# Substitutions in a minibinder against a thioesterase domain-containing protein

The target was a thioesterase domain-containing protein.

Target sequence: MSEPFSVRITVRGYETDTQGHVNQSVYLNYAEHARWSLLQAAGISQQDLVARGVGPVALETTIRYRRELVAGDEVDVTCVFEWTAGKTFRIVQVMRRADGTVAAELTGLGGLLDLTARRMVDSPQDCFRELASDPGLFGLRPADSPSAQG

Starting binder sequence: GRLSFDELAALELALSVFDFLSPNIVRYEVVYSKGDFRLIIEYDAASNRVDVSIYVGNKRSEYSFDASSDYKARVKALLS

Structure prediction before any mutation:
Amino acid sequence: MSEPFSVRITVRGYETDTQGHVNQSVYLNYAEHARWSLLQAAGISQQDLVARGVGPVALETTIRYRRELVAGDEVDVTCVFEWTAGKTFRIVQVMRRADGTVAAELTGLGGLLDLTARRMVDSPQDCFRELASDPGLFGLRPADSPSAQG
Amino acid sequence: GRLSFDELAALELALSVFDFLSPNIVRYEVVYSKGDFRLIIEYDAASNRVDVSIYVGNKRSEYSFDASSDYKARVKALLS
């Protein structure tokens, strides 16, 4: 029923190596594009984060490469944020070709850096909740929502 | 043992990912698998180590380097 947020990317020829396969670093660019696409869909622009004085940071990353991608492939890149009460959050992403084949998987641990203080923001979820027009899109309850379902 | 041309190419590509790490990264892991070849490269900021594990069939090779060294060139030279 509920499908994770995803973006469709068509692999470009200039993203491939001499064997016609997508460079492994480019998979990271696809993942990042999907993360920013989700934030933008929830109403958080990069400009909003800059104005707030914060920036996302990656602390831990695991990427698993399973299949090569070639120019012209259509790839769905999912993006799910998993929240805790702490200073960090998890990100889970799957890169899947149109035929259903999983090409790569990324899991990460991230946070928000206060760019002036150079320290982690205490509650990234509160910061995102304040900035987002649709916080539910990446799994955050709106401010002042009843929690009777608990 | 020495890696084949294709296995060395996979090693080079996996190592190149480490040029793009966030300066705040605490731990980073790349896993590459194709056929009976598996490559795991792990960086740990606390120890400042890069560990490279290579599996070809049932044979396993493991290397560990200081992350501040020229470890990419060193591991490629050992396996060329």
């Amino acid at each position: 029923m509920s499908e994770p947020f995803s973006v469709r990317i068509t692999v470009r020829g200039y993203e491939t190596d001499t064997q016609g396969h997508v460079n492994q670093s480019v998979y990271l660019n696809y993942a990042e594009h999907a993360r920013w696409s989700l934030l933008q869909a929830a109403g958080i622009s990069q400009q909003d984060l800059v104005a707030r004085g914060v920036g996302p940071v990656a602390l831990e990353t695991t990427i698993r490469y399973r299949r090569e991608l070639v120019a012209g492939d259509e790839v769905d890149v999912t993006c799910v944020f998993e929240w805790t009460a702490g200073k960090t959050f998890r990100i889970v992403q799957v890169m899947r070709r149109a035929d259903g084949t999983v090409a790569a998987e990324l899991t990460g641990l991230g946070g928000l850096l206060d760019l002036t203080a150079r320290r982690m923001v205490d509650s990234p979820q509160d910061c995102f909740r304040e900035l987002a027009s649709d916080p539910g899109l990446f799994g955050l309850r709106p401010a002042d929502s009843p929690s009777a379902q608990g | 043992g020495r890696l084949s041309f294709d296995e060395l190419a996979a090693l080079e590509l996996a190592l190149s990912v480490f040029d793009f790490l966030s300066p705040n990264i605490v731990r980073y892991e790349v896993v590459y698998s194709k056929g009976d070849f598996r490559l795991i490269i792990e960086y740990d900021a606390a120890s400042n180590r890069v560990d490279v594990s290579i599996y070809v069939g049932n044979k396993r090779s493991e290397y560990s380097f200081d992350a501040s060294s020229d470890y990419k060139a060193r591991v490629k030279a050992l396996l060329s």

All structures and outcomes here were predicted rather than measured, and real binding may differ.

## Step 1: A10Q and I25Q

Introducing A10Q and I25Q into the starting binder was predicted to lower binding sharply. Binder A10, in the first helix, had only grazed target Q24, while loop residue I25 had rested against target A58, L59 and E60. The variant could not be placed reliably, so neither substitution could be singled out. The starting sequence remained the working design.

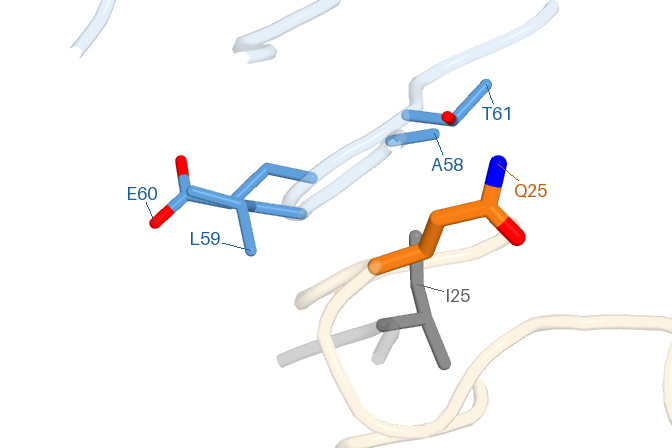
I25Q overlaid on the earlier pose, with the old side chain gray, the new one orange and target A58, L59, E60 and T61 blue. These views use one predicted model apiece and draw its polar contacts as dashes; the text goes by what most predictions agree on, which may be fewer bonds.

## Step 2: K34R

Our model suggested that K34R enhanced recognition of the target. In the binder's first strand, K34 had formed a salt bridge with target E68. Arginine kept it and added a hydrogen bond to the backbone of target R66, probably because its branched, charged tip can serve several partners at once. K34R entered the working design.

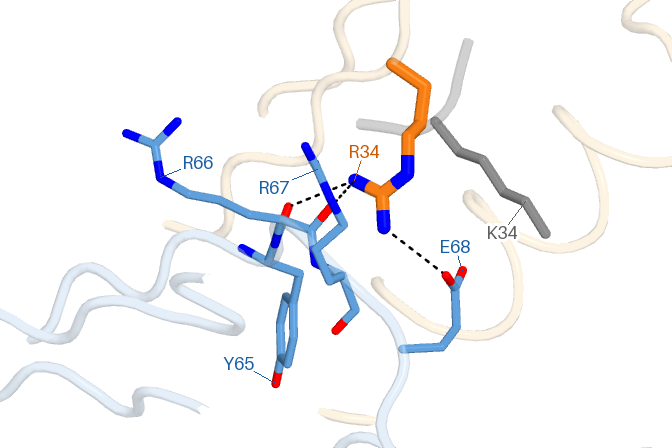
K34R with target Y65, R66, R67 and E68.

## Step 3: S22F and E29M

Bearing S22F and E29M, the binder was expected to bind far less strongly. Its loop residue S22 had hardly reached target A58. Binder E29, in the first strand, had made backbone hydrogen bonds with target T61 and I63 and another hydrogen bond to T62. No convincing complex emerged, and both substitutions were dropped. Methionine may have been a poor partner for the threonine, though the bulky phenylalanine could also have been responsible.

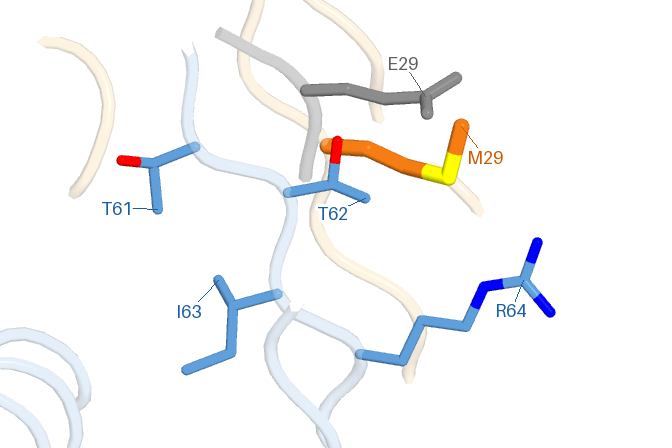
E29M with target T61, T62, I63 and R64.

## Step 4: S33L

When it came to S33L, predicted binding got better. In the working design, first-strand S33 had only brushed target Y65. Leucine made a backbone hydrogen bond with that residue and lay against target R66, while binder Y32 settled against target Y65. The larger side chain plausibly steadied this end of the strand, and it was carried forward.

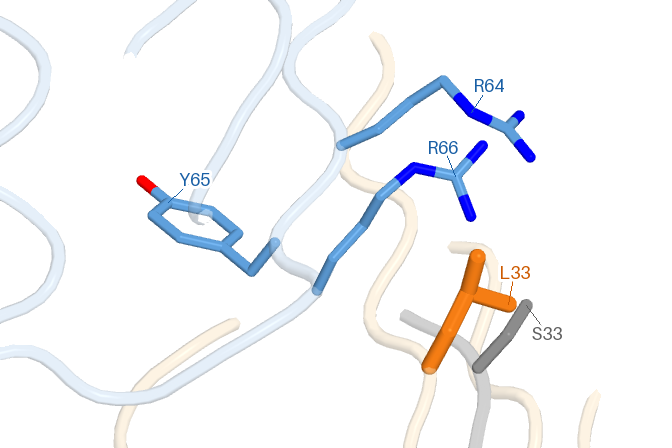
S33L with target R64, Y65 and R66.

## Step 5: A10Q and N24M

Introducing A10Q and N24M greatly lowered computed binding. Binder A10 had lain at the fringe of target Q24, and loop residue N24 against target V57. The variant had no dependable placement and was discarded. A10Q had now appeared in both this loss and step 1, which cast suspicion on it without isolating its effect.

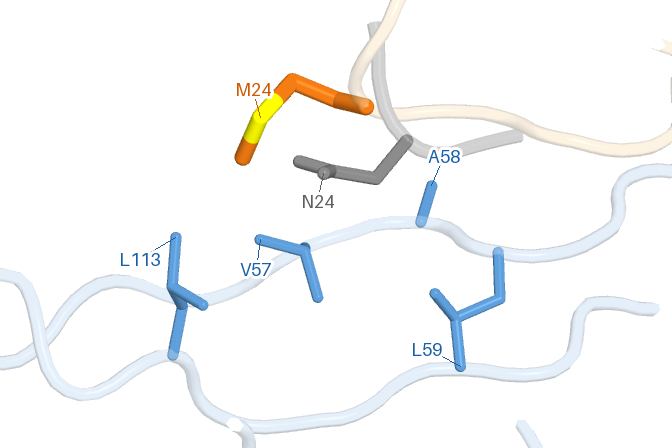
N24M with target V57, A58, L59 and L113.

## Step 6: V26P

The model suggested that V26P severely hindered recognition. In the binder's loop, V26 had both touched target L59 and hydrogen-bonded to its backbone. Proline kept the touch but lost the bond. Binder N24 also left target V57, although binder L21 gained contact with target L28. Proline has no backbone NH to donate, which likely explained the damage. Valine stayed.

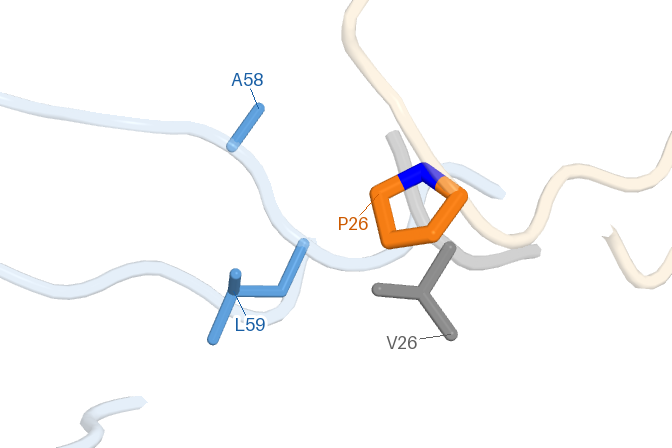
V26P with target A58 and L59.

## Step 7: F20W and R27Q

With F20W and R27Q, the binder was predicted to bind much more weakly. Its helical F20 had no consistent contact at this stage. First-strand R27 had paired with the backbone of target L59 and T61 and formed a salt bridge with target E60. Losing that charge or accommodating tryptophan might explain why the variant found no clear position. Neither substitution was kept.

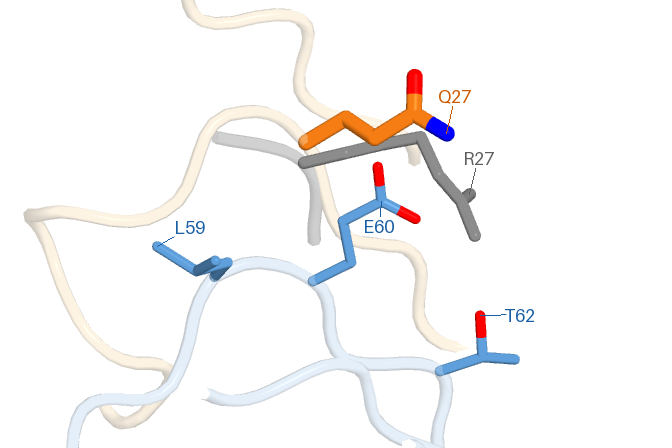
R27Q overlaid on the earlier pose, with target L59, E60 and T62.

## Step 8: L13K

As for L13K, modelled binding got far worse. L13, in the binder's first helix, had leaned on target Q24. With lysine, the arrangement of the complex became uncertain, perhaps because a charged group was costly to bury there. The working design was unchanged.

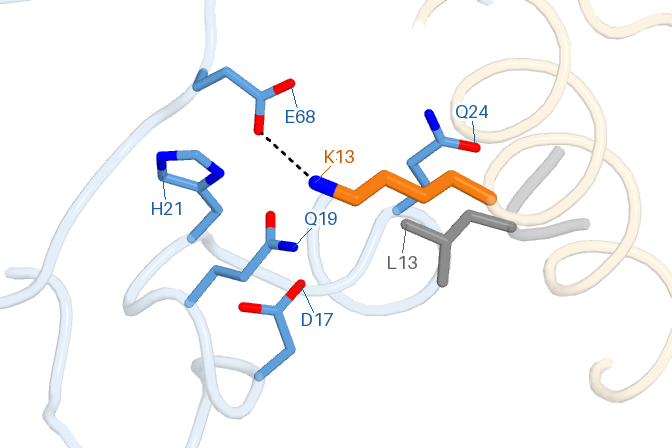
L13K with target D17, Q19, H21, Q24 and E68.

## Step 9: Y32R

Introducing Y32R was expected to cut binding steeply. First-strand Y32 had nestled against target Q24 and Y65 and hydrogen-bonded to target E68. Arginine yielded no trustworthy complex despite the nearby glutamate, suggesting that the aromatic ring mattered more than a possible charge pair. Tyrosine was retained.

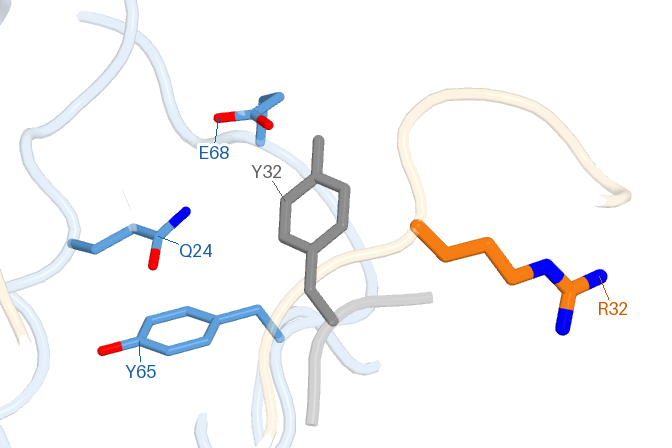
Y32R overlaid on the earlier pose, with target Q24, Y65 and E68.

## Step 10: Y28R

Our model indicated that Y28R strongly hindered recognition. Y28, also in the binder's first strand, had rested on target T61. The arginine variant could not be positioned with confidence and was set aside. A charge probably suited this site poorly, with the nonpolar target L28 and I63 nearby.

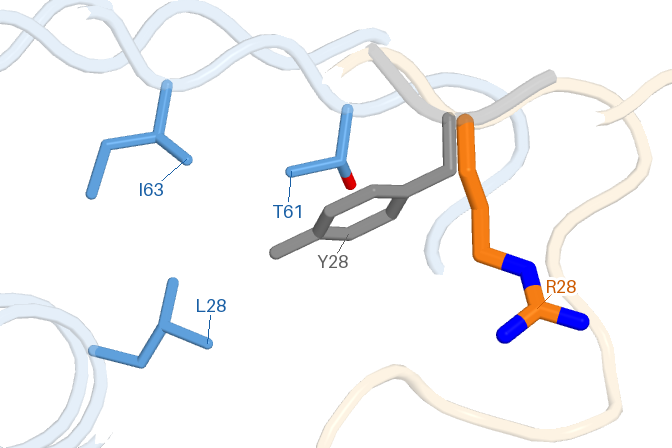
Y28R with target L28, T61 and I63.

## Step 11: A14G and Y28L

Bearing A14G and Y28L, the binder bound less strongly in the prediction. Its helical G14 preserved alanine's backbone hydrogen bond to target Q24, and binder L28 still met target T61. Farther along, however, binder Y32 and L33 lost their packing against target Y65 and R66, respectively. Glycine may have loosened the helix, or leucine may have shifted the strand. The pair was not adopted.

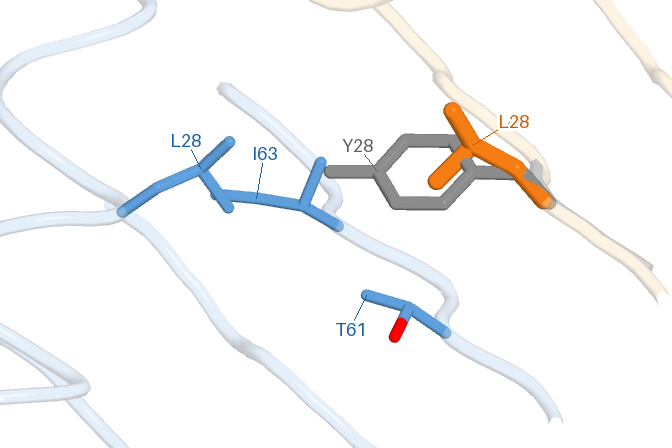
Y28L with target L28, T61 and I63.

## Step 12: E29Y

When it came to E29Y, computed binding got much worse. Binder E29 had bonded to target T61, T62 and I63 in the middle of the paired strands, whereas tyrosine gave no reliable complex. Together with step 3, this suggested a preference for glutamate's slimmer, polar side chain, which was retained.

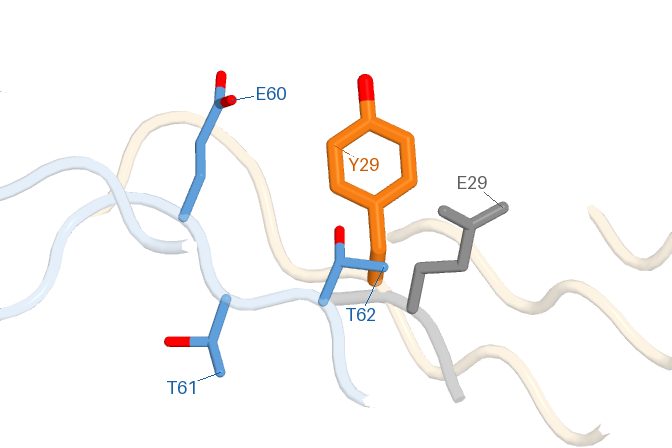
E29Y with target E60, T61 and T62.

## Step 13: I25N and V26I

Introducing I25N and V26I lowered predicted binding. In the binder's loop, N25 exchanged isoleucine's packing against target A58, L59 and E60 for hydrogen bonds with target T61 and the A58 backbone. Binder I26 reproduced valine's contacts with target L59. The new bonds may not have repaid the cost of removing water from asparagine, though the extra bulk next door could have contributed. Both were dropped.

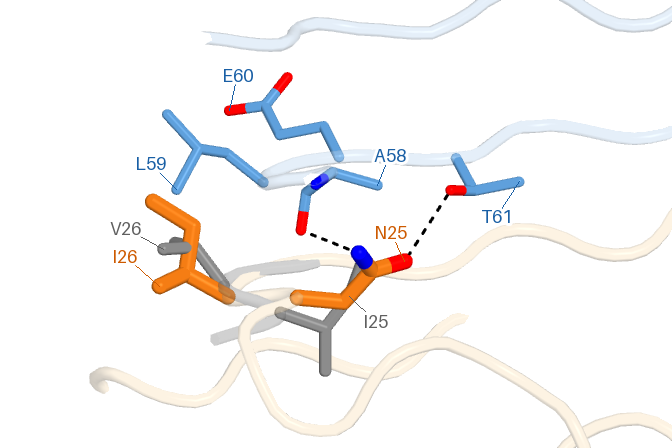
I25N and V26I with target A58, L59, E60 and T61.

## Step 14: F18L and Y28V

The model suggested that F18L and Y28V together enhanced recognition. Binder position 18, in the helix, had no lasting target contact with either side chain, and V28 only skimmed target T61, where tyrosine had rested. Binder V17 replaced Y32 in packing against target Y65. The contacts offered no clear explanation, although the smaller residues may have let helix and strand fit together better. Both joined the working design.

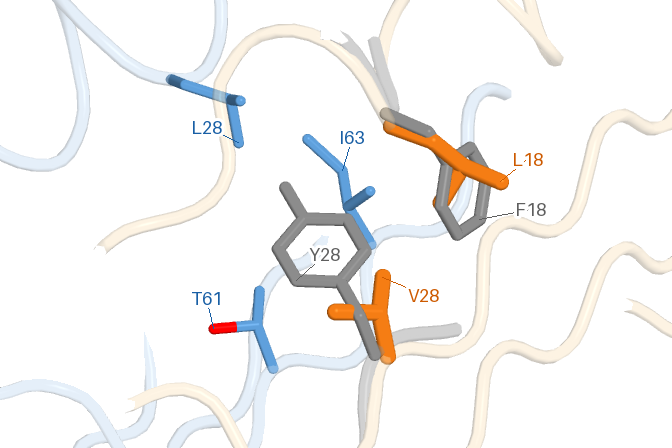
Y28V and F18L with target L28, T61 and I63.

## Step 15: L13Q and Y55F

Carrying L13Q and Y55F, the binder was expected to bind more strongly. Where leucine had simply touched target Q24, binder Q13 lay against target N23 and Q24 and hydrogen-bonded to N23 and the Q24 backbone. Binder R27 regained its salt bridge with target E60, while V17 lost contact with target Y65.

Position 55, in the binder's third strand, made no regular target contact before or after. Glutamine, polar but without the charge of the lysine tried earlier, seemed the likelier cause, though it was not tested alone. Both substitutions were kept.

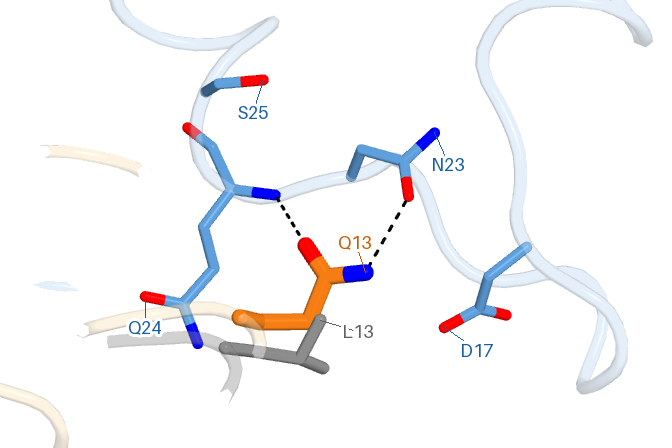
L13Q with target D17, N23, Q24 and S25.

## Step 16: I25A

As for I25A, predicted binding stayed about where it was. Alanine gave up most of isoleucine's contact with target A58, L59 and E60, and binder R27 lost its salt bridge to target E60. Meanwhile, binder Q13 hydrogen-bonded to target D17, and binder L21 reached target L28 and T61. These gains may have offset the losses. The working design kept isoleucine.

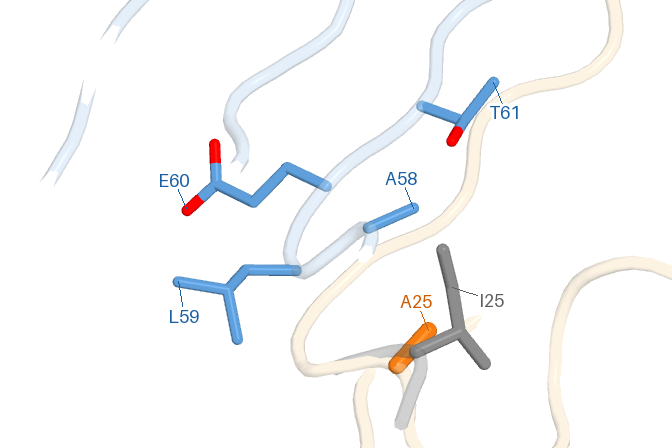
I25A with target A58, L59, E60 and T61.

## Step 17: I25A and V31I

Introducing I25A and V31I left modelled binding essentially intact. Binder A25 again made little contact. First-strand I31, like valine, paired with the backbone of target I63 and Y65 and lay against R64. Binder N24 lost target V57, but binder V17 met target S25, and binder F20 and L21 met target L28. Given step 16, V31I appeared to be tolerated without benefit, and neither substitution was adopted.

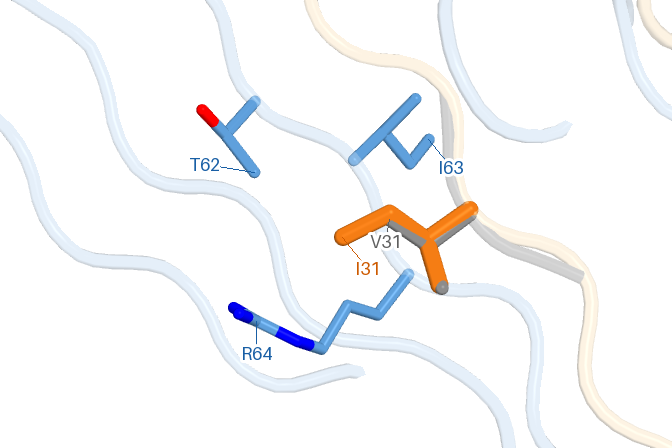
V31I with target T62, I63 and R64.

## The final design

The best design was the one from step 15, carrying L13Q, F18L, Y28V, S33L, K34R and Y55F. It was predicted to bind far better than the start, in a confidently modelled complex.

Final binder sequence: GRLSFDELAALEQALSVLDFLSPNIVRVEVVYLRGDFRLIIEYDAASNRVDVSIFVGNKRSEYSFDASSDYKARVKALLS

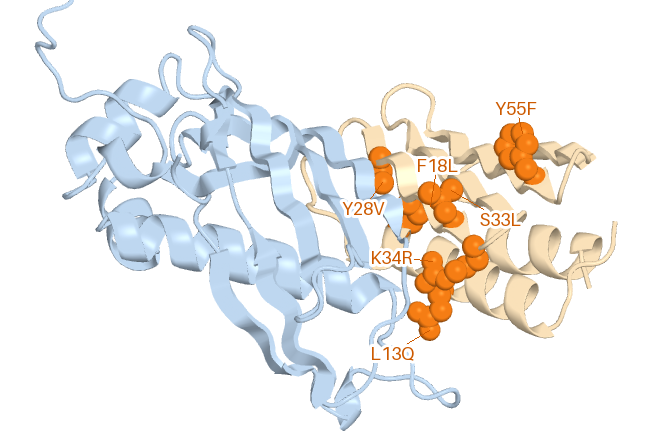
The final complex, with the target pale blue, the binder pale orange and side chains that differ from the start as orange spheres.

## What this target wanted from a binder

The predictions favored a binder whose positions 26, 27, 29, 31 and 33 paired backbone to backbone with the target strand from L59 to Y65. Complementary charges lined this pairing, with binder R27, E29 and R34 meeting target E60, R64 and E68, respectively. Binder position 32 did better with tyrosine than arginine, 33 with leucine than serine, and 31 accepted valine or isoleucine.

In the binder's helix, the favored design placed neutral, polar Q13 against target N23 and Q24, a gain seen alongside Y55F. Small, nonpolar V28 was favored in combination with L18.

The predictions argued against proline at binder position 26, tyrosine at 29, lysine at 13 and arginine at 28 or 32. Position 25 tolerated shrinking to alanine, whereas polar amides there were disfavored, although they were tried only alongside other substitutions.